# Mutating a nanobody against a glutaredoxin-like domain

The target is the glutaredoxin-like domain (DUF836) from *Corynebacterium kutscheri*.

Target sequence: MQHIVELMVRETCGSCKRIAEQIRPVIKQYNAIFIIRDVDLDPALSSEFGDRVPVIVVDGEEFACWEVDNNELAQALL

Starting nanobody, numbered sequentially along the chain: QVQLQESGGGLVQAGGSLRLSCAASGNISRILYYGWYRQAPGKERELVAGIDDDGITNYADSVKGRFTISRDNAKNTVYLQMNSLKPEDTAVYYCAVLVSSRSGVLREPSYWGQGTQVTVSS

Predicted starting complex, target first:
């Protein structure tokens, strides 16, 4: 089963686009599913992640926030 | 609460083409991602192609350049155009979707179609 990577974002997040573009090549390399989630559209996401965006979630478990190491992400997608 | 109906499978000679369709109905406004998966005998189900709500696509390396995923929003239908088919593409092809839920994060596809057989003869 392919992994699901979610990136939690909001419109006011200055670094969220940079993080999305940083990780997209790794996600594509491992044929994972990539979903960008606007936390303001989902009360559960806003409550959990809203003050900490960007947050990377892999298969429903938080992997990193604010910054991410692409090599560590690649290891999680094996 | 999402129903998926695949169609378009069949028998085709190597080098040929098929177009698979996946018609979605029900609570479709919650769909975040459509995926086409395939499963050959004795193998694990693998993601072949997907398309998200913004129209961004992804493909497995084994099909890149030969398969194209697209969607028709007026018909709530997603297509997989399969060109230059090889015997190795023989599998049952499934449509699946990820939907938003009240639990927030996504762990696995939410709904699956019943599958359509694609057989590529040499």
């Amino acid at each position: 089963m392919q992994h699901i990577v979610e990136l939690m974002v909001r419109e006011t997040c200055g670094s969220c686009k940079r993080i999305a573009e940083q990780i997209r090549p790794v996600i594509k390399q491992y044929n994972a599913i990539f979903i960008i989630r606007d936390v303001d559209l989902d009360p559960a996401l806003s409550s959990e992640f809203g003050d900490r965006v960007p947050v990377i979630v892999v298969d429903g478990e938080e992997f990193a926030c604010w910054e991410v190491d692409n090599n560590e992400l690649a290891q999680a997608l094996l | 609460q999402v129903q998926l109906q695949e169609s378009g499978g069949g028998l085709v000679q190597a080098g040929g083409s098929l177009r698979l369709s996946c018609a979605a109905s029900g609570n479709i406004s919650r769909i975040l991602y459509y995926g086409w998966y395939r499963q050959a005998p004795g193998k694990e189900r693998e993601l072949v192609a997907g398309i998200d709500d913004d129209g961004i696509t992804n493909y497995a390396d084994s099909v890149k350049g030969r398969f194209t995923i697209s969607r028709d929003n007026a018909k709530n239908t997603v297509y997989l155009q399969m060109n230059s088919l090889k015997p190795e593409d023989t599998a049952v092809y499934y449509c699946a979707v990820l939907v938003s839920s009240r639990s927030g994060v996504l762990r696995e596809p939410s709904y699956w179609g019943q599958g359509t057989q694609v057989t590529v003869s040499s």

All structures and outcomes here are computed predictions, not laboratory measurements.

## 1. Leu98Met/Val105Thr

In the starting design, our first parent, both CDR3 residues meet largely nonpolar surfaces: Leu98 rests on target Ile4, Ile33 and Ile35, and Val105 on target Phe49, Val57 and Gly60. Predicted affinity is far lower, so the parent stays. The mutant cannot be placed reliably, leaving no contacts to explain the loss.

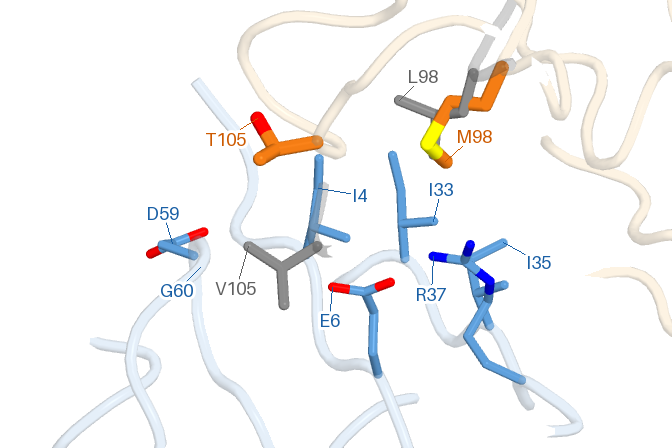
Leu98Met/Val105Thr is overlaid on the parent's pose near target Ile4, Ile33, Ile35 and Gly60, with old side chains gray, new ones orange and target residues blue. Dashes in these pictures mark polar contacts in a single prediction; some don't hold up in repeat predictions, and the text doesn't count them.

## 2. Leu32Tyr/Arg107Met

Leu32 in CDR1 leans on target Arg37, while Arg107 in CDR3 hydrogen-bonds to the target's Gly60 backbone and forms a salt bridge with its Glu61. The pair brings a large predicted loss. No dependable pose emerges. Methionine cannot replace arginine's polar bonds, though the bulkier tyrosine may also matter.

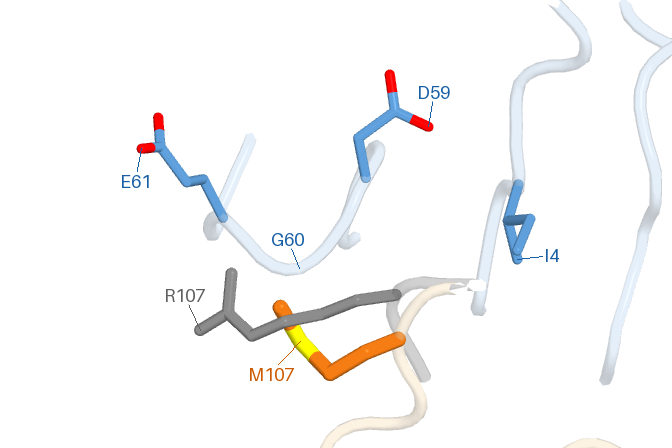
Arg107Met appears beside target Asp59, Gly60 and Glu61.

## 3. Arg102Asp/Ser110Asp

In CDR3, Arg102 only grazes target Ala44, and Ser110 has no consistent partner. This mutant is predicted to bind more tightly and becomes the parent. The aspartates make no more contact than the residues they replace, so contacts do not explain the gain.

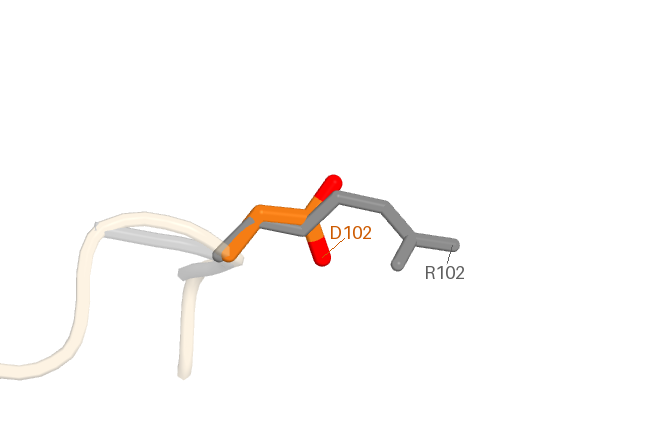
Arg102Asp is shown with no target residue close enough to draw.

## 4. Ile56Asp/Ser100Asn

Ile56 in CDR2 brushes target Arg24, and Ser100 in CDR3 brushes target Arg37. Predicted affinity is higher, and both mutations carry forward.

Asp56 forms salt bridges with target Arg24 and Lys28, and binder Thr57 gains a backbone hydrogen bond to that lysine, although binder Leu106 loses one to target Gly60. Asn100 makes only glancing contacts. Pairing an acid with a positively charged helix face is the likeliest benefit, but neither mutation is tested alone.

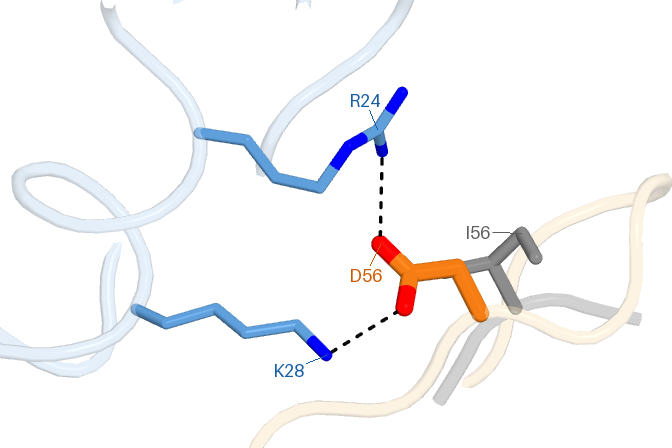
Ile56Asp is shown with target Arg24 and Lys28.

## 5. Leu98Met/Val105Thr

This pair returns on the new parent, where Leu98 still covers the three target isoleucines and Val105 meets target Phe49, Val57 and Gly60. It is computed to be unfavorable and is dropped.

Thr105 keeps its neighbors and adds a hydrogen bond to the target's Gly60 backbone, but Met98 loses target Ile33. Framework Leu47 also loses its backbone bonds to target Gln2 and Asn31. New polar bonds apparently do not repay these losses.

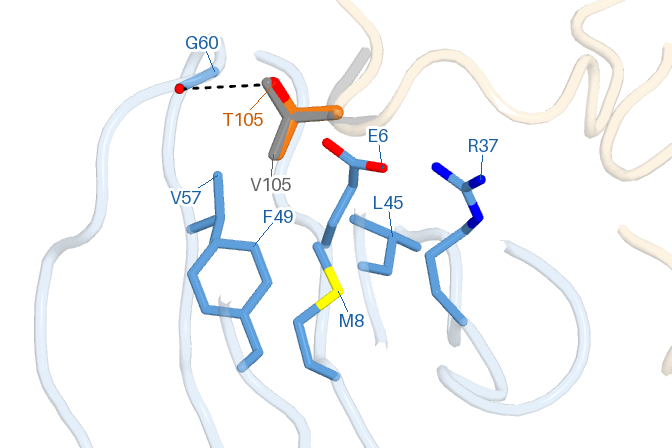
Val105Thr sits among target Phe49, Val57 and Gly60.

## 6. Asn58Ser/Asp102Val

Asn58 in CDR2 hydrogen-bonds to target Asn31. Binder Asp102 lies against target Pro43, near the similarly charged target Asp42. The mutant is predicted to bind much more weakly.

Ser58 touches target Asn31 without bonding, Val102 leaves target Pro43, and CDR1 loses packing on target Ile35 and Arg37. Serine may be too short to hold the binder in position, outweighing any relief of charge repulsion.

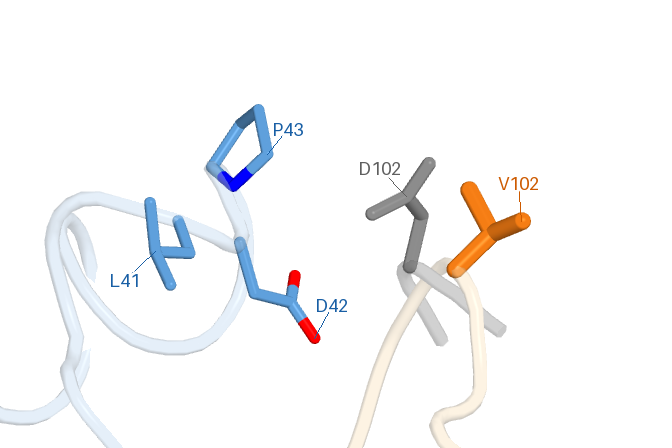
Asp102Val appears with target Leu41, Asp42 and Pro43.

## 7. Tyr33Thr/Tyr59Leu

Tyr33 in CDR1 covers target Ile33 and Ile35, and Tyr59 in CDR2 bonds through its backbone to target Asn31. A large predicted loss follows. The pose is uncertain, but threonine plausibly covers less hydrophobic surface than a ring does.

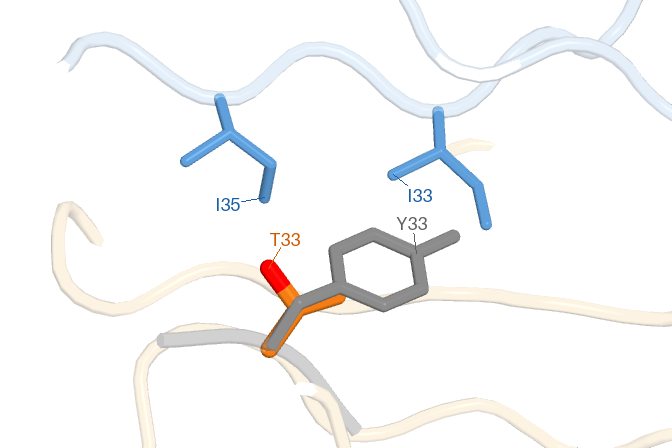
Tyr33Thr is overlaid on the parent's pose beside target Ile33 and Ile35.

## 8. Tyr33Phe/Arg107Pro

Binder Tyr33 rests on target Ile33 and Ile35. Binder Arg107 bonds to the backbones of target Asp59 and Gly60 and pairs with target Glu61. Predicted affinity is much lower.

Phe33 preserves the ring's contacts, whereas Pro107 loses the hydrogen bonds and salt bridge, and neighboring Leu106 leaves target Ile35. Proline, which is uncharged and constrains the loop, is the likelier cause.

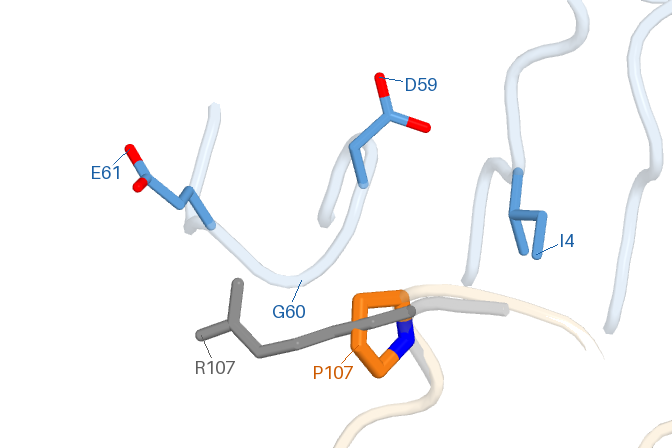
Arg107Pro is drawn with target Ile4, Asp59, Gly60 and Glu61.

## 9. Leu98Met/Leu106Phe

Binder Leu98 sits on the target's isoleucine patch, while Leu106 in CDR3 lies against target Glu6, Ile35 and Arg37. The result is a predicted loss.

Both replacements keep their contacts, and Phe106 adds packing on target Ile4 and a backbone bond to target Gly60. The contacts do not explain this outcome: touching more residues need not mean fitting better.

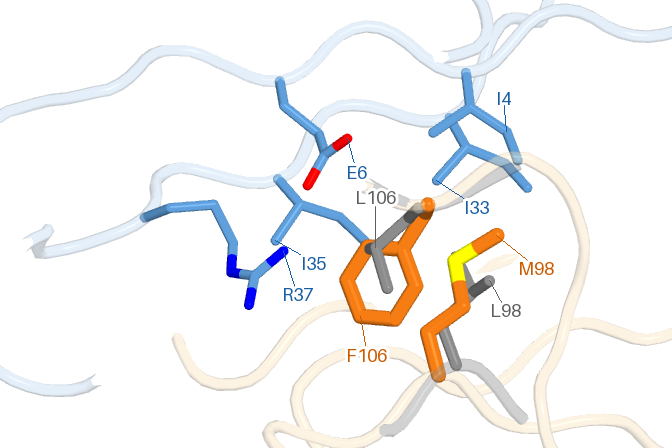
Leu98Met/Leu106Phe appears with target Ile4, Glu6, Ile33, Ile35 and Arg37.

## 10. Thr57Tyr/Asn58Ser

In CDR2, the Thr57 backbone bonds to target Lys28, and Asn58 bonds to target Asn31. The change is computed to be strongly unfavorable.

Both bonds disappear, along with the backbone bonds of binder Leu47. As in mutant 6, binder Tyr33 leaves target Ile35 and bonds to target Gln2. The recurring shift points toward the shared Asn58Ser, without isolating it.

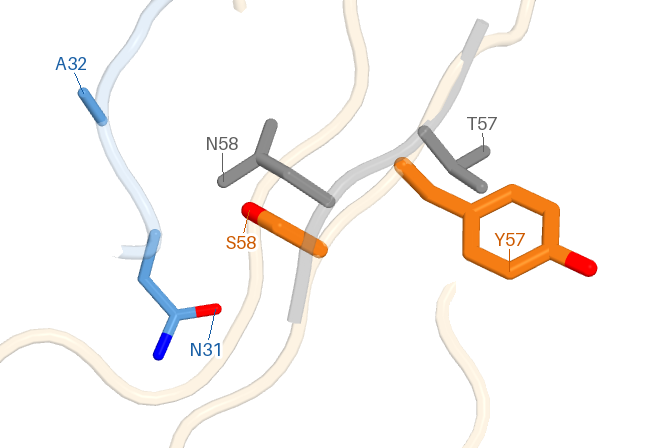
Thr57Tyr/Asn58Ser is shown near target Asn31 and Ala32.

## 11. Tyr33Gln/Asn100Asp

Binder Tyr33 covers target Ile33 and Ile35, while binder Asn100 skims target Arg37, Leu41 and Asp42. Predicted binding is far weaker, and the complex cannot be modelled reliably. Polar glutamine probably suits the isoleucines poorly, and the new aspartate may repel target Asp42.

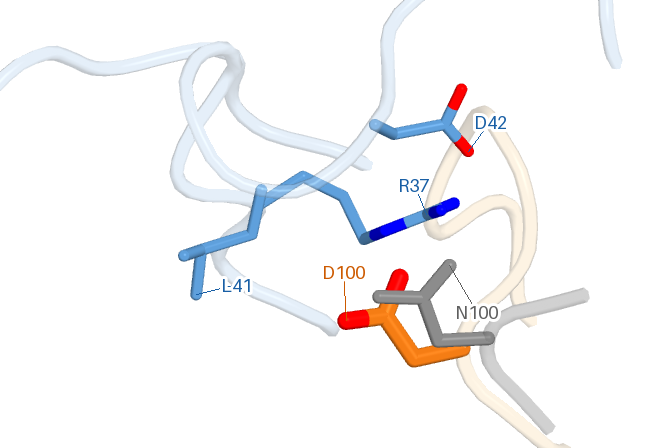
Asn100Asp is overlaid on the parent's pose near target Arg37, Leu41 and Asp42.

## 12. Tyr33Trp/Asp56Thr

Binder Tyr33 meets the same isoleucines, and binder Asp56 pairs with target Arg24 and Lys28. The predicted loss is large.

Trp33 retains both isoleucines, but neutral Thr56 forfeits the salt bridges, and adjacent Thr57 loses its bond to target Lys28. This supports a role for the acid, although tryptophan's bulk could contribute.

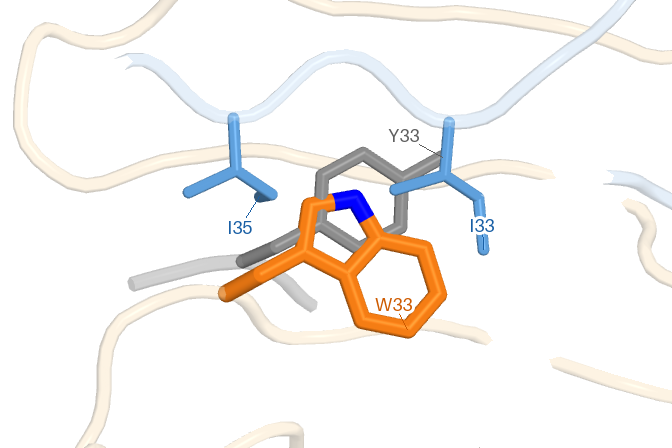
Tyr33Trp appears against target Ile33 and Ile35.

## 13. Leu98Asp/Glu108Ile

In CDR3, Leu98 occupies the target's isoleucine patch, while Glu108 hardly reaches target Ile4. Predicted affinity falls sharply, and no trustworthy pose remains. A likely cost is stripping water from charged Asp98 against a surface that offers it no polar partner.

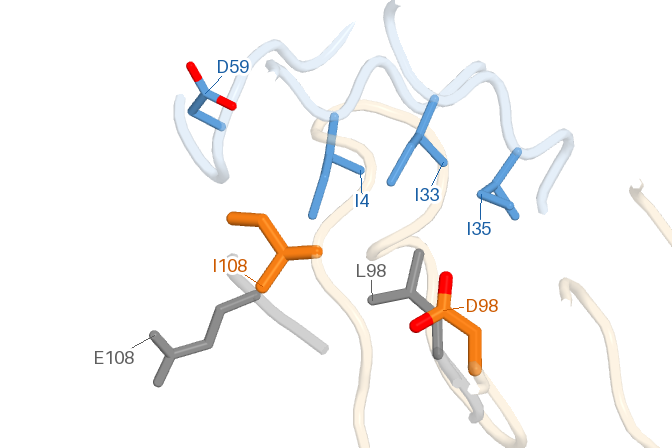
Leu98Asp/Glu108Ile is overlaid on the parent's pose with target Ile4, Ile33, Ile35 and Asp59.

## 14. Ser103Gly/Gly104Leu

In CDR3, Ser103 lightly touches target Asp42 and Ala44, and the Gly104 backbone bonds to target Arg37 and Asp42. This mutant is predicted to bind far more weakly.

Gly103 picks up a backbone bond to target Asp42, but Leu104 makes neither original bond, and binder Leu47 and Asn58 lose their hydrogen bonds too. The loop may need glycine's small size or unusual backbone angles at position 104.

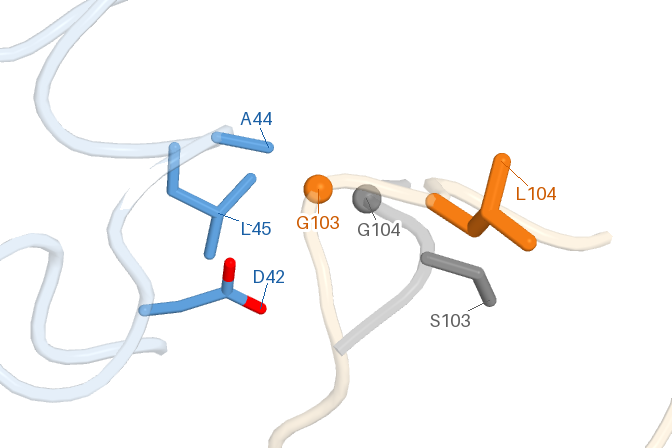
Ser103Gly/Gly104Leu is drawn with target Asp42, Ala44 and Leu45.

## 15. Leu98Thr/Leu106Ile

Both binder leucines touch target Ile35, among other residues, and the Leu106 backbone bonds to target Glu6. Replacing them is computed to be highly unfavorable. With no reliable pose, any reason is tentative: both replacements branch closer to the backbone, and threonine is also shorter and more polar.

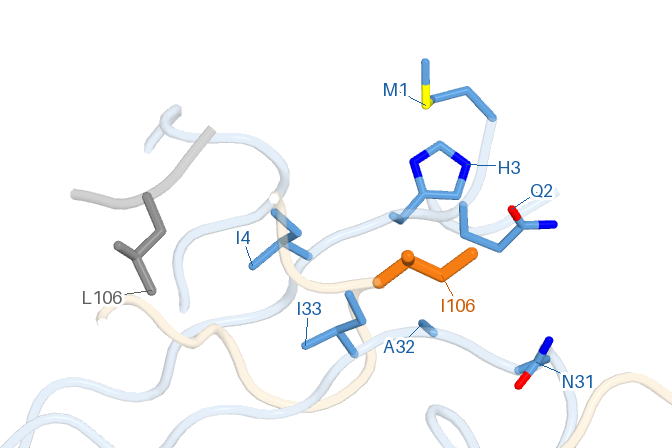
Leu106Ile is overlaid on the parent's pose, with target Gln2, Ile4, Asn31 and Ile33 drawn.

## 16. Asp52Ser/Asp53Arg

In CDR2, Asp52 grazes target Phe34, and Asp53 has no lasting contact. The pair yields a predicted gain and joins the parent.

Neither replacement adds a contact. Elsewhere, binder Asn58 gains packing on target Asn31, while binder Asp56 loses its salt bridge to target Lys28. These shifts offer no clear explanation. Less negative charge might suit this acidic target, but mutant 3 improved with more, so net charge alone cannot account for both.

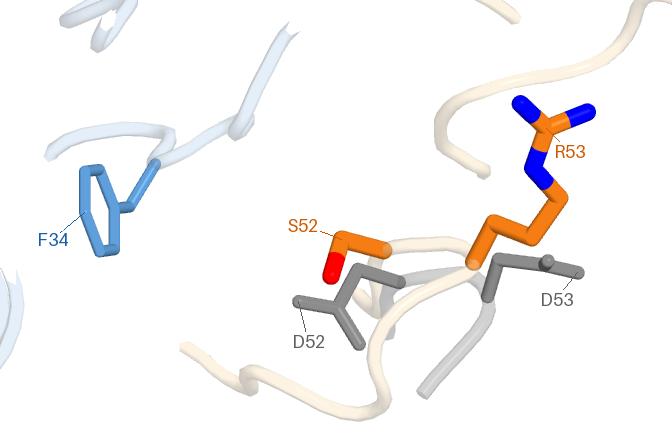
Asp52Ser/Asp53Arg appears near target Phe34.

## 17. Tyr33Phe/Tyr59Arg

Binder Tyr33 still covers target Ile33 and Ile35, and the binder's Tyr59 backbone bonds to target Asn31. Predicted affinity is lower than the new parent's.

Both replacements keep those contacts, yet binder Leu47 and Asn58 lose their hydrogen bonds to target Asn31. Disturbing that network may be the cost, though either mutation could be responsible.

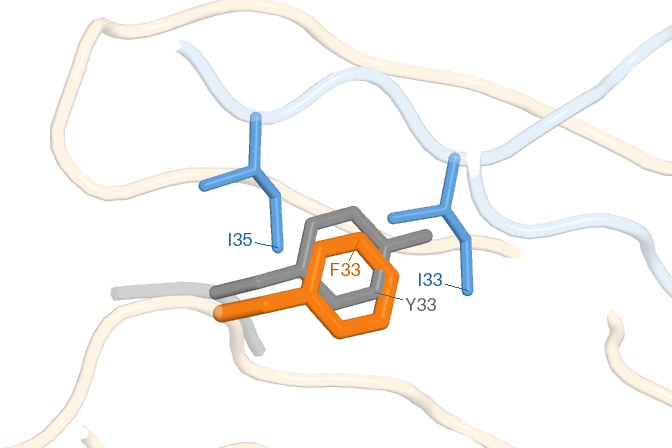
Tyr33Phe is shown with target Ile33 and Ile35.

## 18. Asp56Phe/Leu106Tyr

Binder Asp56 pairs with target Arg24, while binder Leu106 bonds to target Glu6 and rests on target Ile35. The predicted loss is large, so the parent stands.

Phe56 spreads across target Arg24, Ile27 and Phe34 but cannot form a salt bridge. Tyr106 reaches target Ile4 while losing the backbone bond and the contact with target Ile35. Added aromatic surface seems a poor exchange for these interactions.

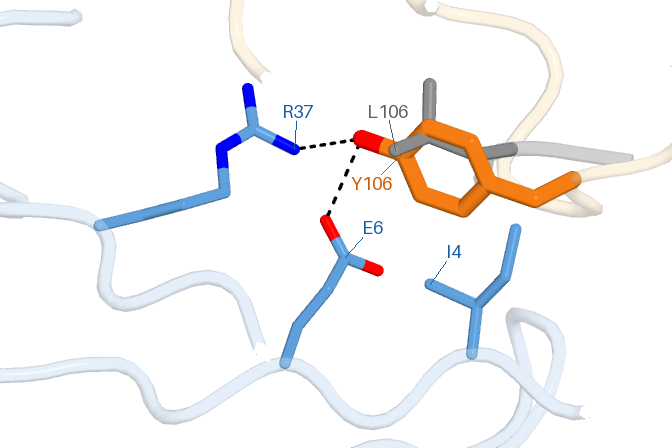
Leu106Tyr appears near target Ile4, Glu6 and Arg37, with the parent overlaid on the mutant's pose.

## What this target wants from a binder

The best design is mutant 16, which carries Asp52Ser/Asp53Arg/Ile56Asp/Ser100Asn/Arg102Asp/Ser110Asp. Its predicted affinity is far higher than the starting design's, and its interface is modelled with confidence.

Final sequence: QVQLQESGGGLVQAGGSLRLSCAASGNISRILYYGWYRQAPGKERELVAGISRDGDTNYADSVKGRFTISRDNAKNTVYLQMNSLKPEDTAVYYCAVLVNSDSGVLREPDYWGQGTQVTVSS

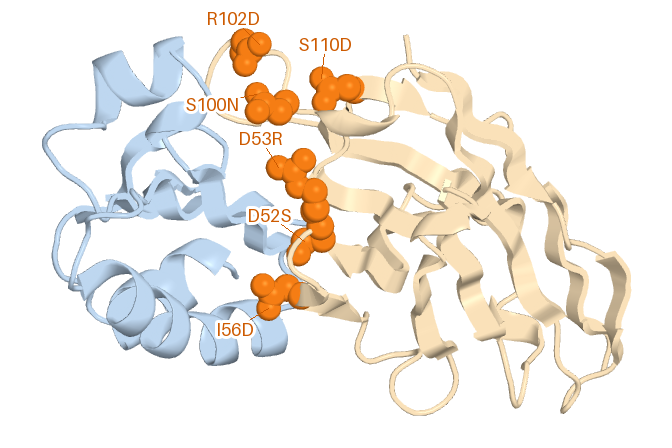
The final complex shows the target in pale blue and the binder in pale orange, with mutated side chains as orange spheres.

Because mutations come in pairs, preferences at single positions are inferences. The predictions favor keeping the binder's hydrophobic core: Leu32, Tyr33, Leu98 and Leu106 over the target strands bearing Ile4, Ile33 and Ile35, and Val105 against target Phe49 and Val57.

Around that core, they favor matched charges, with an acid at binder position 56 facing target Arg24 and arginine at 107 facing target Glu61. They also favor preserving hydrogen bonds to target Asn31 from binder Asn58 and the backbones of binder Leu47 and Tyr59, and keeping binder Gly104 bonded to target Arg37.

The predictions disfavor small or polar replacements in the core, swapping its leucines for methionine or aromatics, adding bulk at 104, and neutralizing 56 or 107. Every predicted gain comes from mutating residues that previously made little or no contact, so the favored approach is to preserve the core and vary its edges.